The target is UPF0102 protein HP_0823 from Epsilonproteobacteria: MRFLNNKHREKGLKAEEEACGFLKSLGFEMVERNFFSQFGEIDIIALKKGVLHFIEVKSGENFDPIYAITPSKLKKMIKTIRCYLSQKDPNSDFCIDALIVKNGKFELLENITF

The starting design is a 66-residue helical minibinder: MMSLDELFEKLESLGKNGFDPEEFKKYLNQFQEKAREIRQTGSGAEIKKAMDYLLRILDIMEEQLN

This is the structural model for those sequences.
Amino acid sequence: MRFLNNKHREKGLKAEEEACGFLKSLGFEMVERNFFSQFGEIDIIALKKGVLHFIEVKSGENFDPIYAITPSKLKKMIKTIRCYLSQKDPNSDFCIDALIVKNGKFELLENITF
Amino acid sequence: MMSLDELFEKLESLGKNGFDPEEFKKYLNQFQEKAREIRQTGSGAEIKKAMDYLLRILDIMEEQLN
Repeated sequence: MRFLNNKHREKGLKAEEEACGFLKSLGFEMVERNFFSQFGEIDIIALKKGVLHFIEVKSGENFDPIYAITPSKLKKMIKTIRCYLSQKDPNSDFCIDALIVKNGKFELLENITF
Repeated sequence: MMSLDELFEKLESLGKNGFDPEEFKKYLNQFQEKAREIRQTGSGAEIKKAMDYLLRILDIMEEQLN
């Protein structure tokens, strides 16, 4: 990473911590953050009512849920999820969510694929 | 009542034969509902098949977007 501006990096870390706080307020248990595979990464993995939520954090507004995550990104996420589940519990119930961030406010779009 | 296989075949056909976004979205919604049922009640093999189909559908959608 060729970022010379520590301010930009600090904003990313703060936003990620605020996202986790928001998710906890909705009843999620945080399982893992920034899980990497050879196919891509998952921003947040959280658990609620026995269901694993694989969450992509997105900035912006006025998202249609079906377009919240691009097909290319969804393909990478699905392959990464398969990798994660093969290591843990292949039969776990799961869904894919988009967490929309705008001006410090959060909106969770749950189960955007299924 | 369409099966997961039939829904996939319909979506694939729509992708090849003059893509109609409204009709594609209609069958995509039905596919997603069937896949959800399979995820909840299906075998590992059925779940794997549903996910493999989803990846192929995403390829079709990516071609239509760019």

The site combines a helical stretch of the target, carrying Pro71, Leu74, Lys75, Ile78 and Arg82, with its strand residue Phe94 and its tail, Thr113 and Phe114. The binder's third helix lays hydrophobic side chains along that stretch and pairs acidic ones with Lys75 and Arg82, while its second helix meets the strand and tail. All structures and outcomes here are computed predictions, with no measured affinities behind them. Each mutant is built on, and compared with, the best design so far, the incumbent.

The first mutant puts isoleucine in place of Arg36, which grazes target Phe114, and leucine in place of Asp59, which forms a salt bridge with target Lys75. It ranks worse than the starting design. Neither new side chain can be placed reliably. Losing the charge pair is a plausible cost, but the two replacements cannot be judged separately.

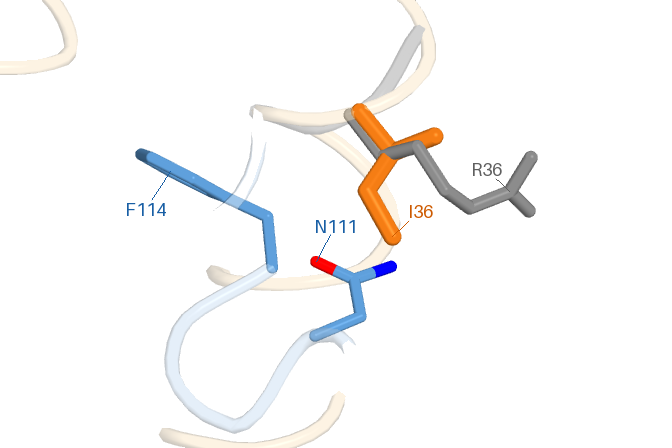
Isoleucine (orange) in place of Arg36 (gray), overlaid on the earlier design's pose, with target Asn111 and Phe114 in blue. Only one of the repeated predictions is pictured each time, with dashes for its possible hydrogen bonds; the text follows the consensus of the predictions, so the two can differ.

Next comes phenylalanine in place of Lys25, a second-helix residue in marginal contact with target Asp64. The ranking is essentially unchanged, and the incumbent stays. The ring finds no lasting partner, and binder Leu65 loses touch with target Pro71. Extra hydrophobic surface probably offers little unless it lands against something.

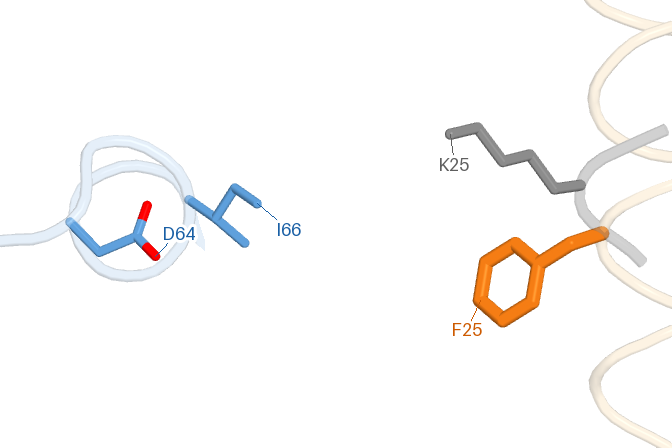
Phenylalanine in place of Lys25, with target Asp64 and Ile66.

Alanine in place of Leu11 shortens a first-helix side chain that has no consistent contact with the target. This mutant comes out about level and is not kept. The alanine's modelled position is uncertain, though a neutral result fits a residue outside the interface.

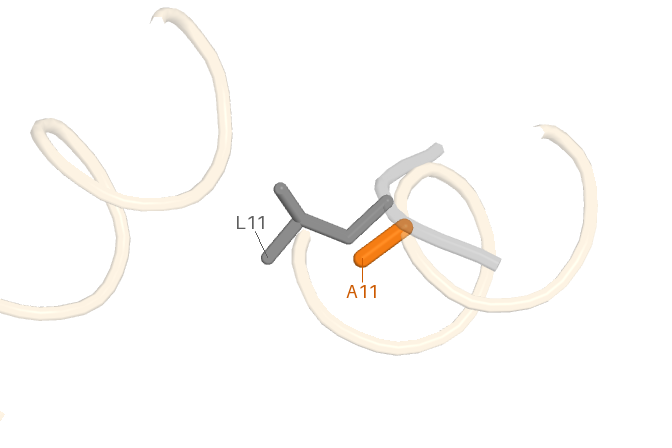
Alanine in place of Leu11, with no target residue near enough to draw.

On the third helix, tyrosine goes in place of Leu54 and asparagine in place of Leu58. The former leucine rests against target Ile78 and Phe114, the latter against Pro71, Leu74 and Lys75. The pair is inferior by the score, and there is no dependable geometry for either new residue. A small polar amide may suit the greasy patch around position 58 poorly, but the tyrosine could also contribute.

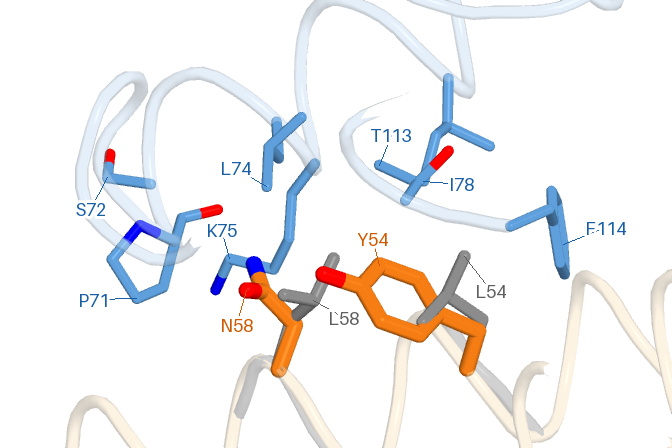
Tyrosine in place of Leu54 and asparagine in place of Leu58, overlaid on the earlier pose, with target residues including Pro71, Leu74, Ile78 and Phe114.

Another double mutant has leucine in place of Met51, which touches target Ile78, Arg82 and Phe114, and phenylalanine in place of Leu58, on the patch just described. It ranks lower. Both positions remain hydrophobic, so shape may be the problem, but the pose is too uncertain to show how.

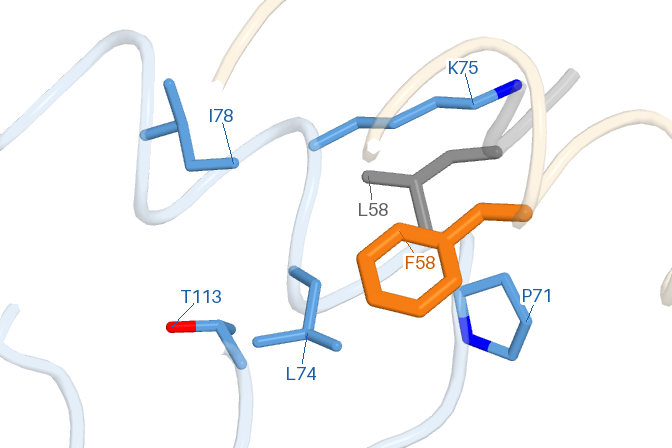
Phenylalanine in place of Leu58, with target Pro71, Leu74, Lys75, Ile78 and Thr113.

Phenylalanine in place of Leu54, on its own, changes the side chain lying against target Ile78 and Phe114. This is predicted to stabilize the complex greatly, and the mutant becomes the incumbent. The ring keeps both partners and also reaches target Thr113. Binder Arg39 gains a hydrogen bond to the backbone of target Phe114, while ceasing to pack against Phe94. The larger, flat side chain probably fills the space between the target's helix and tail more completely.

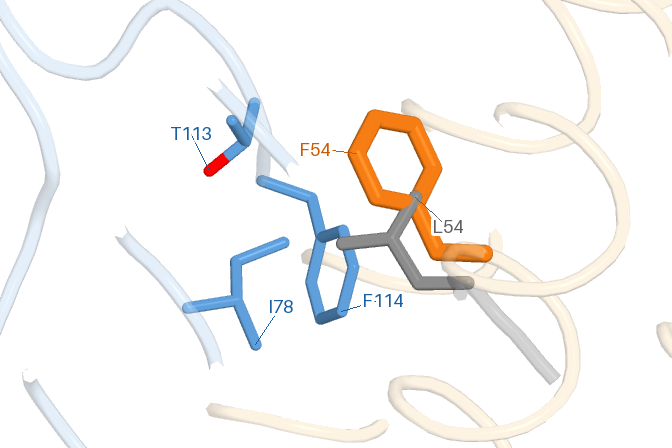
Phenylalanine in place of Leu54, with target Ile78, Thr113 and Phe114.

With Phe54 carried forward, methionine goes in place of Leu58, the neighbor of target Pro71, Leu74 and Lys75. The result ranks far worse. Methionine keeps Pro71 and picks up target Ile66, but leaves Leu74 and Lys75. Packing also disappears between binder Phe54 and target Ile78, binder Met61 and target Pro71, and binder Arg36 and target Phe114. Leucine's compact branch seems to seat the helix in a way the flexible chain does not.

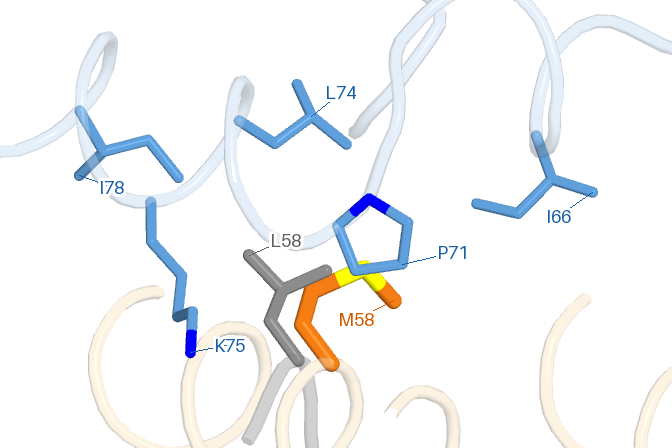
Methionine in place of Leu58, with target Ile66, Pro71, Leu74, Lys75 and Ile78.

Valine in place of Arg39 alters a second-helix residue that hydrogen-bonds to the backbone of target Phe94 and Phe114. By the score, this mutant is far inferior. Valine merely leans on Phe114. Its short, nonpolar side chain cannot donate hydrogen bonds, so the likely cost is the polar link across the target's strand and tail.

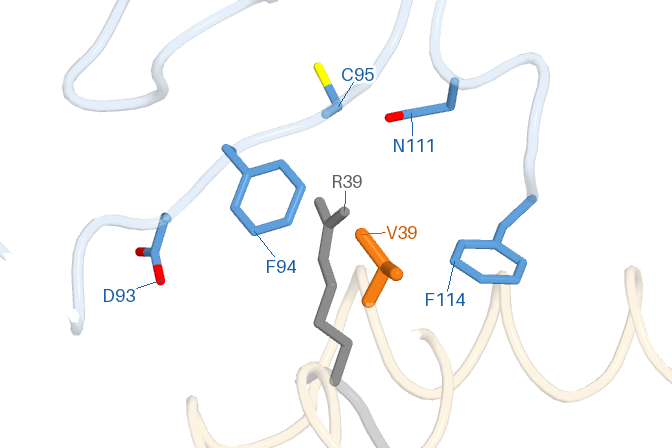
Valine in place of Arg39, with target Asp93, Phe94, Cys95, Asn111 and Phe114.

The next mutant puts tryptophan in place of Arg39, with those same backbone bonds, and leucine in place of Ala50, which touches target Phe114. Together they are predicted to destabilize the complex. Tryptophan packs against target Phe94 and Phe114 and keeps the hydrogen bond to Phe94, but lacks the one to Phe114. Leu50 still meets Phe114, while binder Phe54 gains target Leu74 and binder Met51 loses Phe94. The missing bond may matter, as with valine, although the leucine's share is unknown.

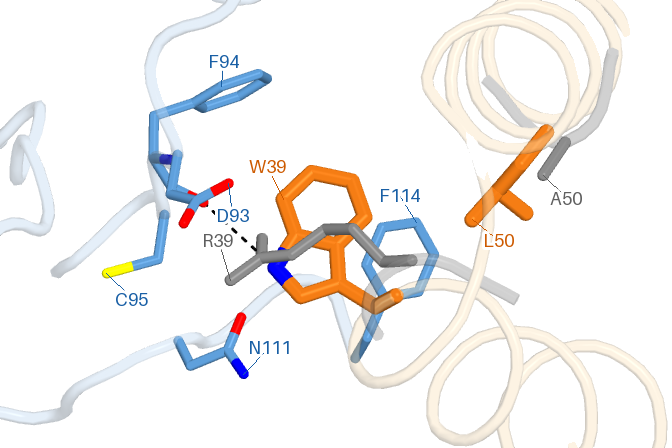
Tryptophan in place of Arg39 and leucine in place of Ala50, with target residues including Asp93, Phe94 and Phe114.

Glutamine in place of Phe54 puts an amide where the ring contacts target Ile78, Thr113 and Phe114. It ranks much lower. Glutamine retains only Phe114, and binder Ala35, Arg36 and Met51 all come away from that residue. New contacts appear elsewhere, including binder Leu28 with target Phe114 and binder Gln40 with target Asp93, but apparently cannot make up for a disrupted hydrophobic cluster.

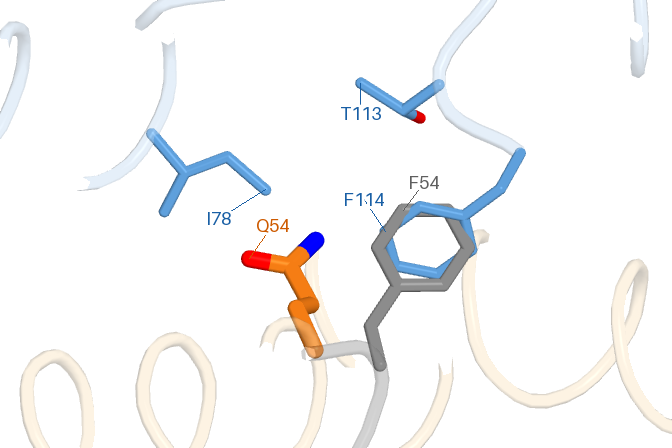
Glutamine in place of Phe54, with target Ile78, Thr113 and Phe114.

Leucine in place of Gln32 comes together with lysine in place of Gly44. The glutamine lies against target Thr113 and hydrogen-bonds to the backbone of Ile112 and Thr113, while the glycine has no regular partner. This mutant ranks better, and both replacements are carried forward. Leu32 packs against target Ile66 and Thr113, and Lys44 hydrogen-bonds to target Asn91. Binder Lys25 also gains target Tyr67, while binder Met51 loses Phe94. The benefit could come from the nonpolar packing, the new loop contact or both.

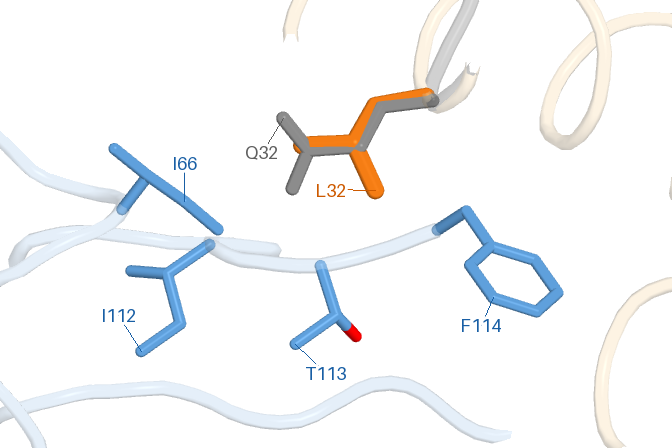
Leucine in place of Gln32, with target Ile66, Ile112, Thr113 and Phe114.

Isoleucine in place of Phe54 offers target Ile78, Thr113 and Phe114 an aliphatic side chain instead of the ring they touch. A large destabilization is predicted. Only the Phe114 contact survives at this position, and binder Lys25, Lys44 and Ala50 lose target Tyr67, Asn91 and Phe114, respectively. Hydrophobicity alone appears insufficient without the ring's reach and shape.

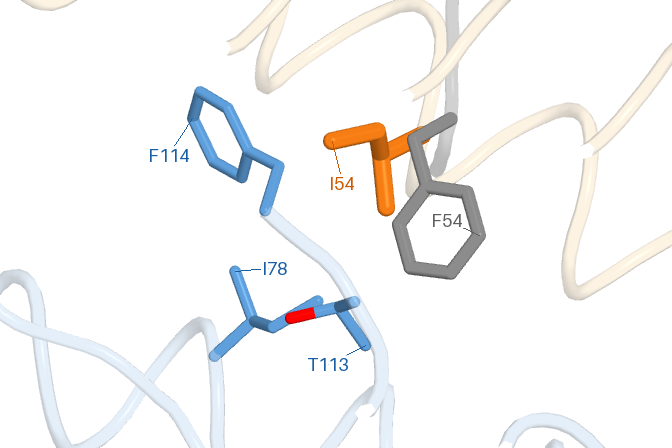
Isoleucine in place of Phe54, with target Ile78, Thr113 and Phe114.

Glycine in place of Ala35 removes a second-helix methyl group that sits against target Phe114. The mutant is superior by the score and takes over as incumbent. Glycine only brushes Phe114, but binder Phe31 now packs against it. Glycine usually costs a helix some stability, so one reading is that the freed space more than compensates by letting the target's ring settle among larger neighbors.

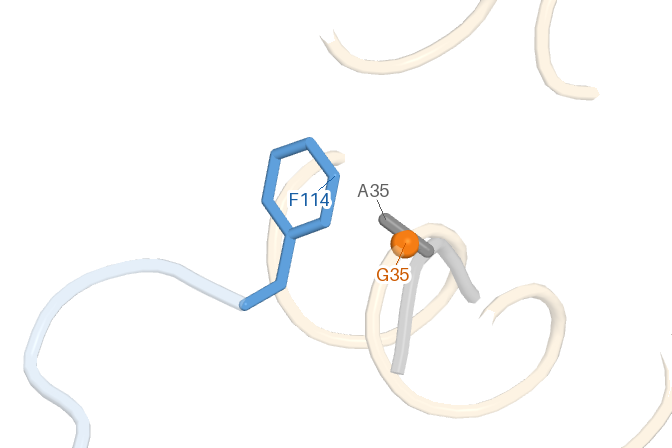
Glycine in place of Ala35, with target Phe114.

Isoleucine in place of Phe54 now appears in the Gly35 background, where the ring still touches target Ile78, Thr113 and Phe114. It ranks far lower here too. Isoleucine again holds only Phe114, binder Phe31 loses that residue, and binder Arg36 loses a hydrogen bond to the backbone of target Thr113. Binder Arg39 and Met51 gain contacts with target Phe94, yet the preference for the ring seems to hold in both backgrounds.

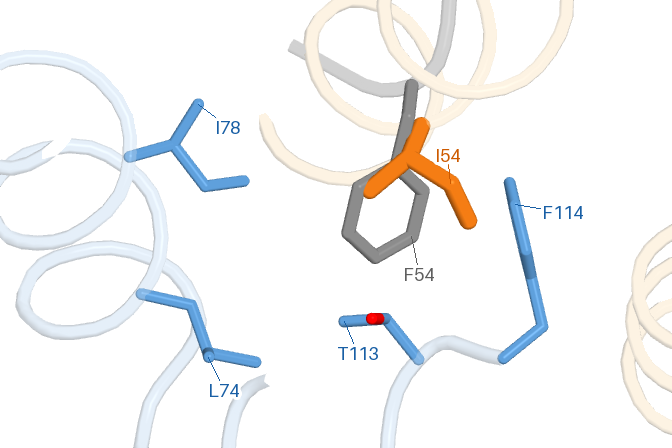
Isoleucine in place of Phe54, with target Leu74, Ile78, Thr113 and Phe114.

Phenylalanine in place of Leu28 enlarges a second-helix residue that rests on target Ile66. The mutant ranks worse. The ring makes no persistent target contact, and binder Arg39 stops packing against target Phe114, although binder Arg36 gains a hydrogen bond to the backbone of target Asn111. The rigid ring may simply not fit where leucine does.

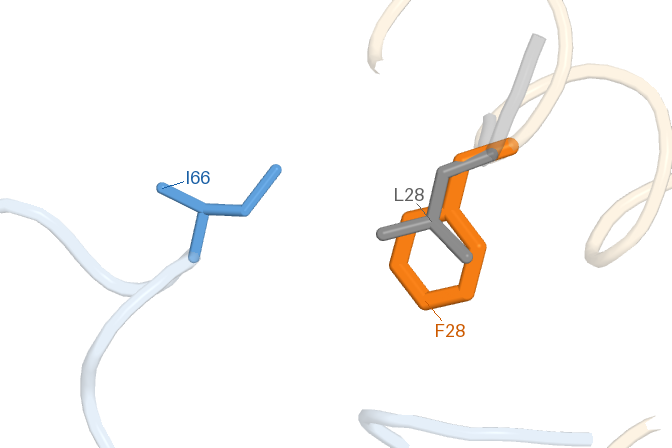
Phenylalanine in place of Leu28, with target Ile66.

Methionine in place of Lys25 is paired with proline in place of Asp59. In the incumbent, the lysine forms a salt bridge with target Asp64 and lies against Tyr67, while the aspartate pairs with target Lys75. The combination is inferior by the score. Methionine keeps only Tyr67, proline hardly reaches Lys75, and binder Glu62 loses its own bridge to Lys75. Binder Phe54 and Leu65 gain target Ile66 and Tyr67, respectively. Lost charge pairs and proline's tendency to distort helices are both plausible causes.

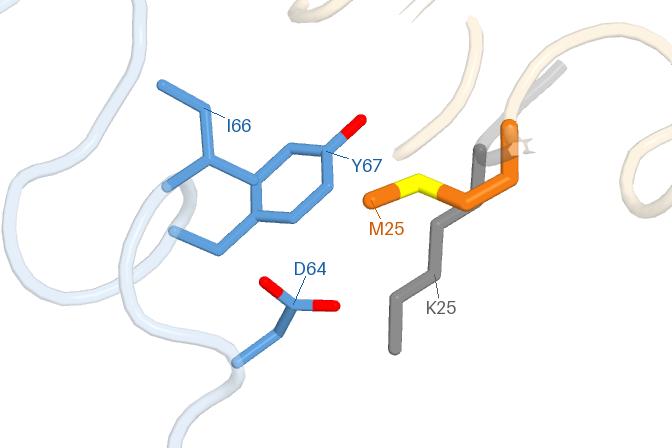
Methionine in place of Lys25, with target Asp64, Ile66 and Tyr67.

Aspartate in place of Lys48, which skims target Arg82, accompanies tyrosine in place of Met51, which contacts target Ile78 and Phe114. This mutant ranks higher and is kept. Tyr51 retains both partners, adds target Phe94 and hydrogen-bonds to the backbone of Phe114. Asp48 hydrogen-bonds to Arg82 through its own backbone. Binder Arg39 gains a salt bridge with target Asp93 and a bond to the Phe94 backbone, and binder Lys44 meets target Pro90. Tyrosine's mix of ring and hydroxyl may help, as may removing a positive charge near Arg82, but neither replacement is tested alone.

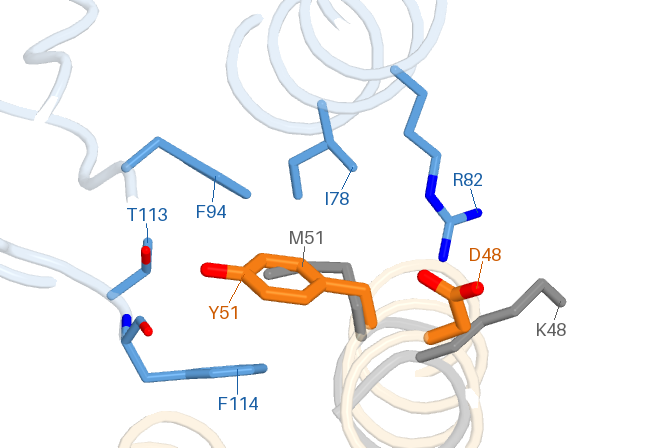
Tyrosine in place of Met51 and aspartate in place of Lys48, with target Ile78, Arg82, Phe94, Thr113 and Phe114.

That mutant is the best design overall, carrying Leu32, Gly35, Lys44, Asp48, Tyr51 and Phe54. It ranks far better than the start, and its interface is predicted with confidence.

Its sequence is: MMSLDELFEKLESLGKNGFDPEEFKKYLNQFLEKGREIRQTGSKAEIDKAYDYFLRILDIMEEQLN

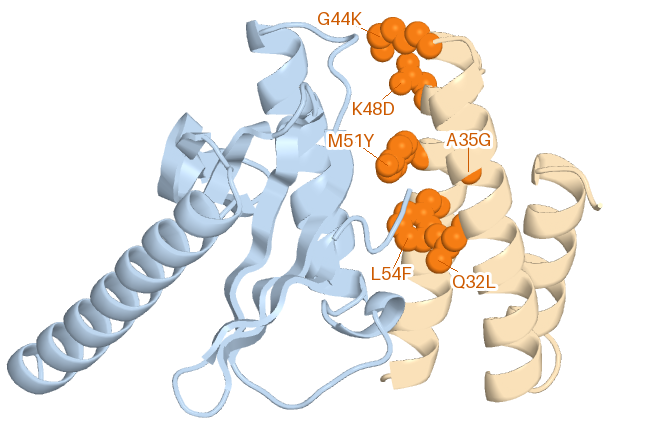
The final complex, with the target pale blue, the binder pale orange and the side chains that differ from the start as orange spheres.

Against this target, the predictions favor a binder that encloses the terminal Phe114 and connects it to Ile78. The clearest preferences on the binder are phenylalanine at 54, arginine at 39 for hydrogen bonds to the target backbone, and leucine at 58 against target Pro71, Leu74 and Lys75. Glycine is favored over alanine at 35, apparently for the room it leaves. Binder Leu32 with Lys44, and Asp48 with Tyr51, are supported only as pairs.

Around that core, the favored models keep binder Leu28 on target Ile66, acidic residues at 52, 59 and 62 facing target Arg82 and Lys75, and binder Lys25 by target Asp64, though no single replacement establishes the worth of those salt bridges. The predictions argue against glutamine or isoleucine at 54, a short nonpolar residue at 39, methionine at 58 and phenylalanine at 28, and, less directly, against proline within the third helix.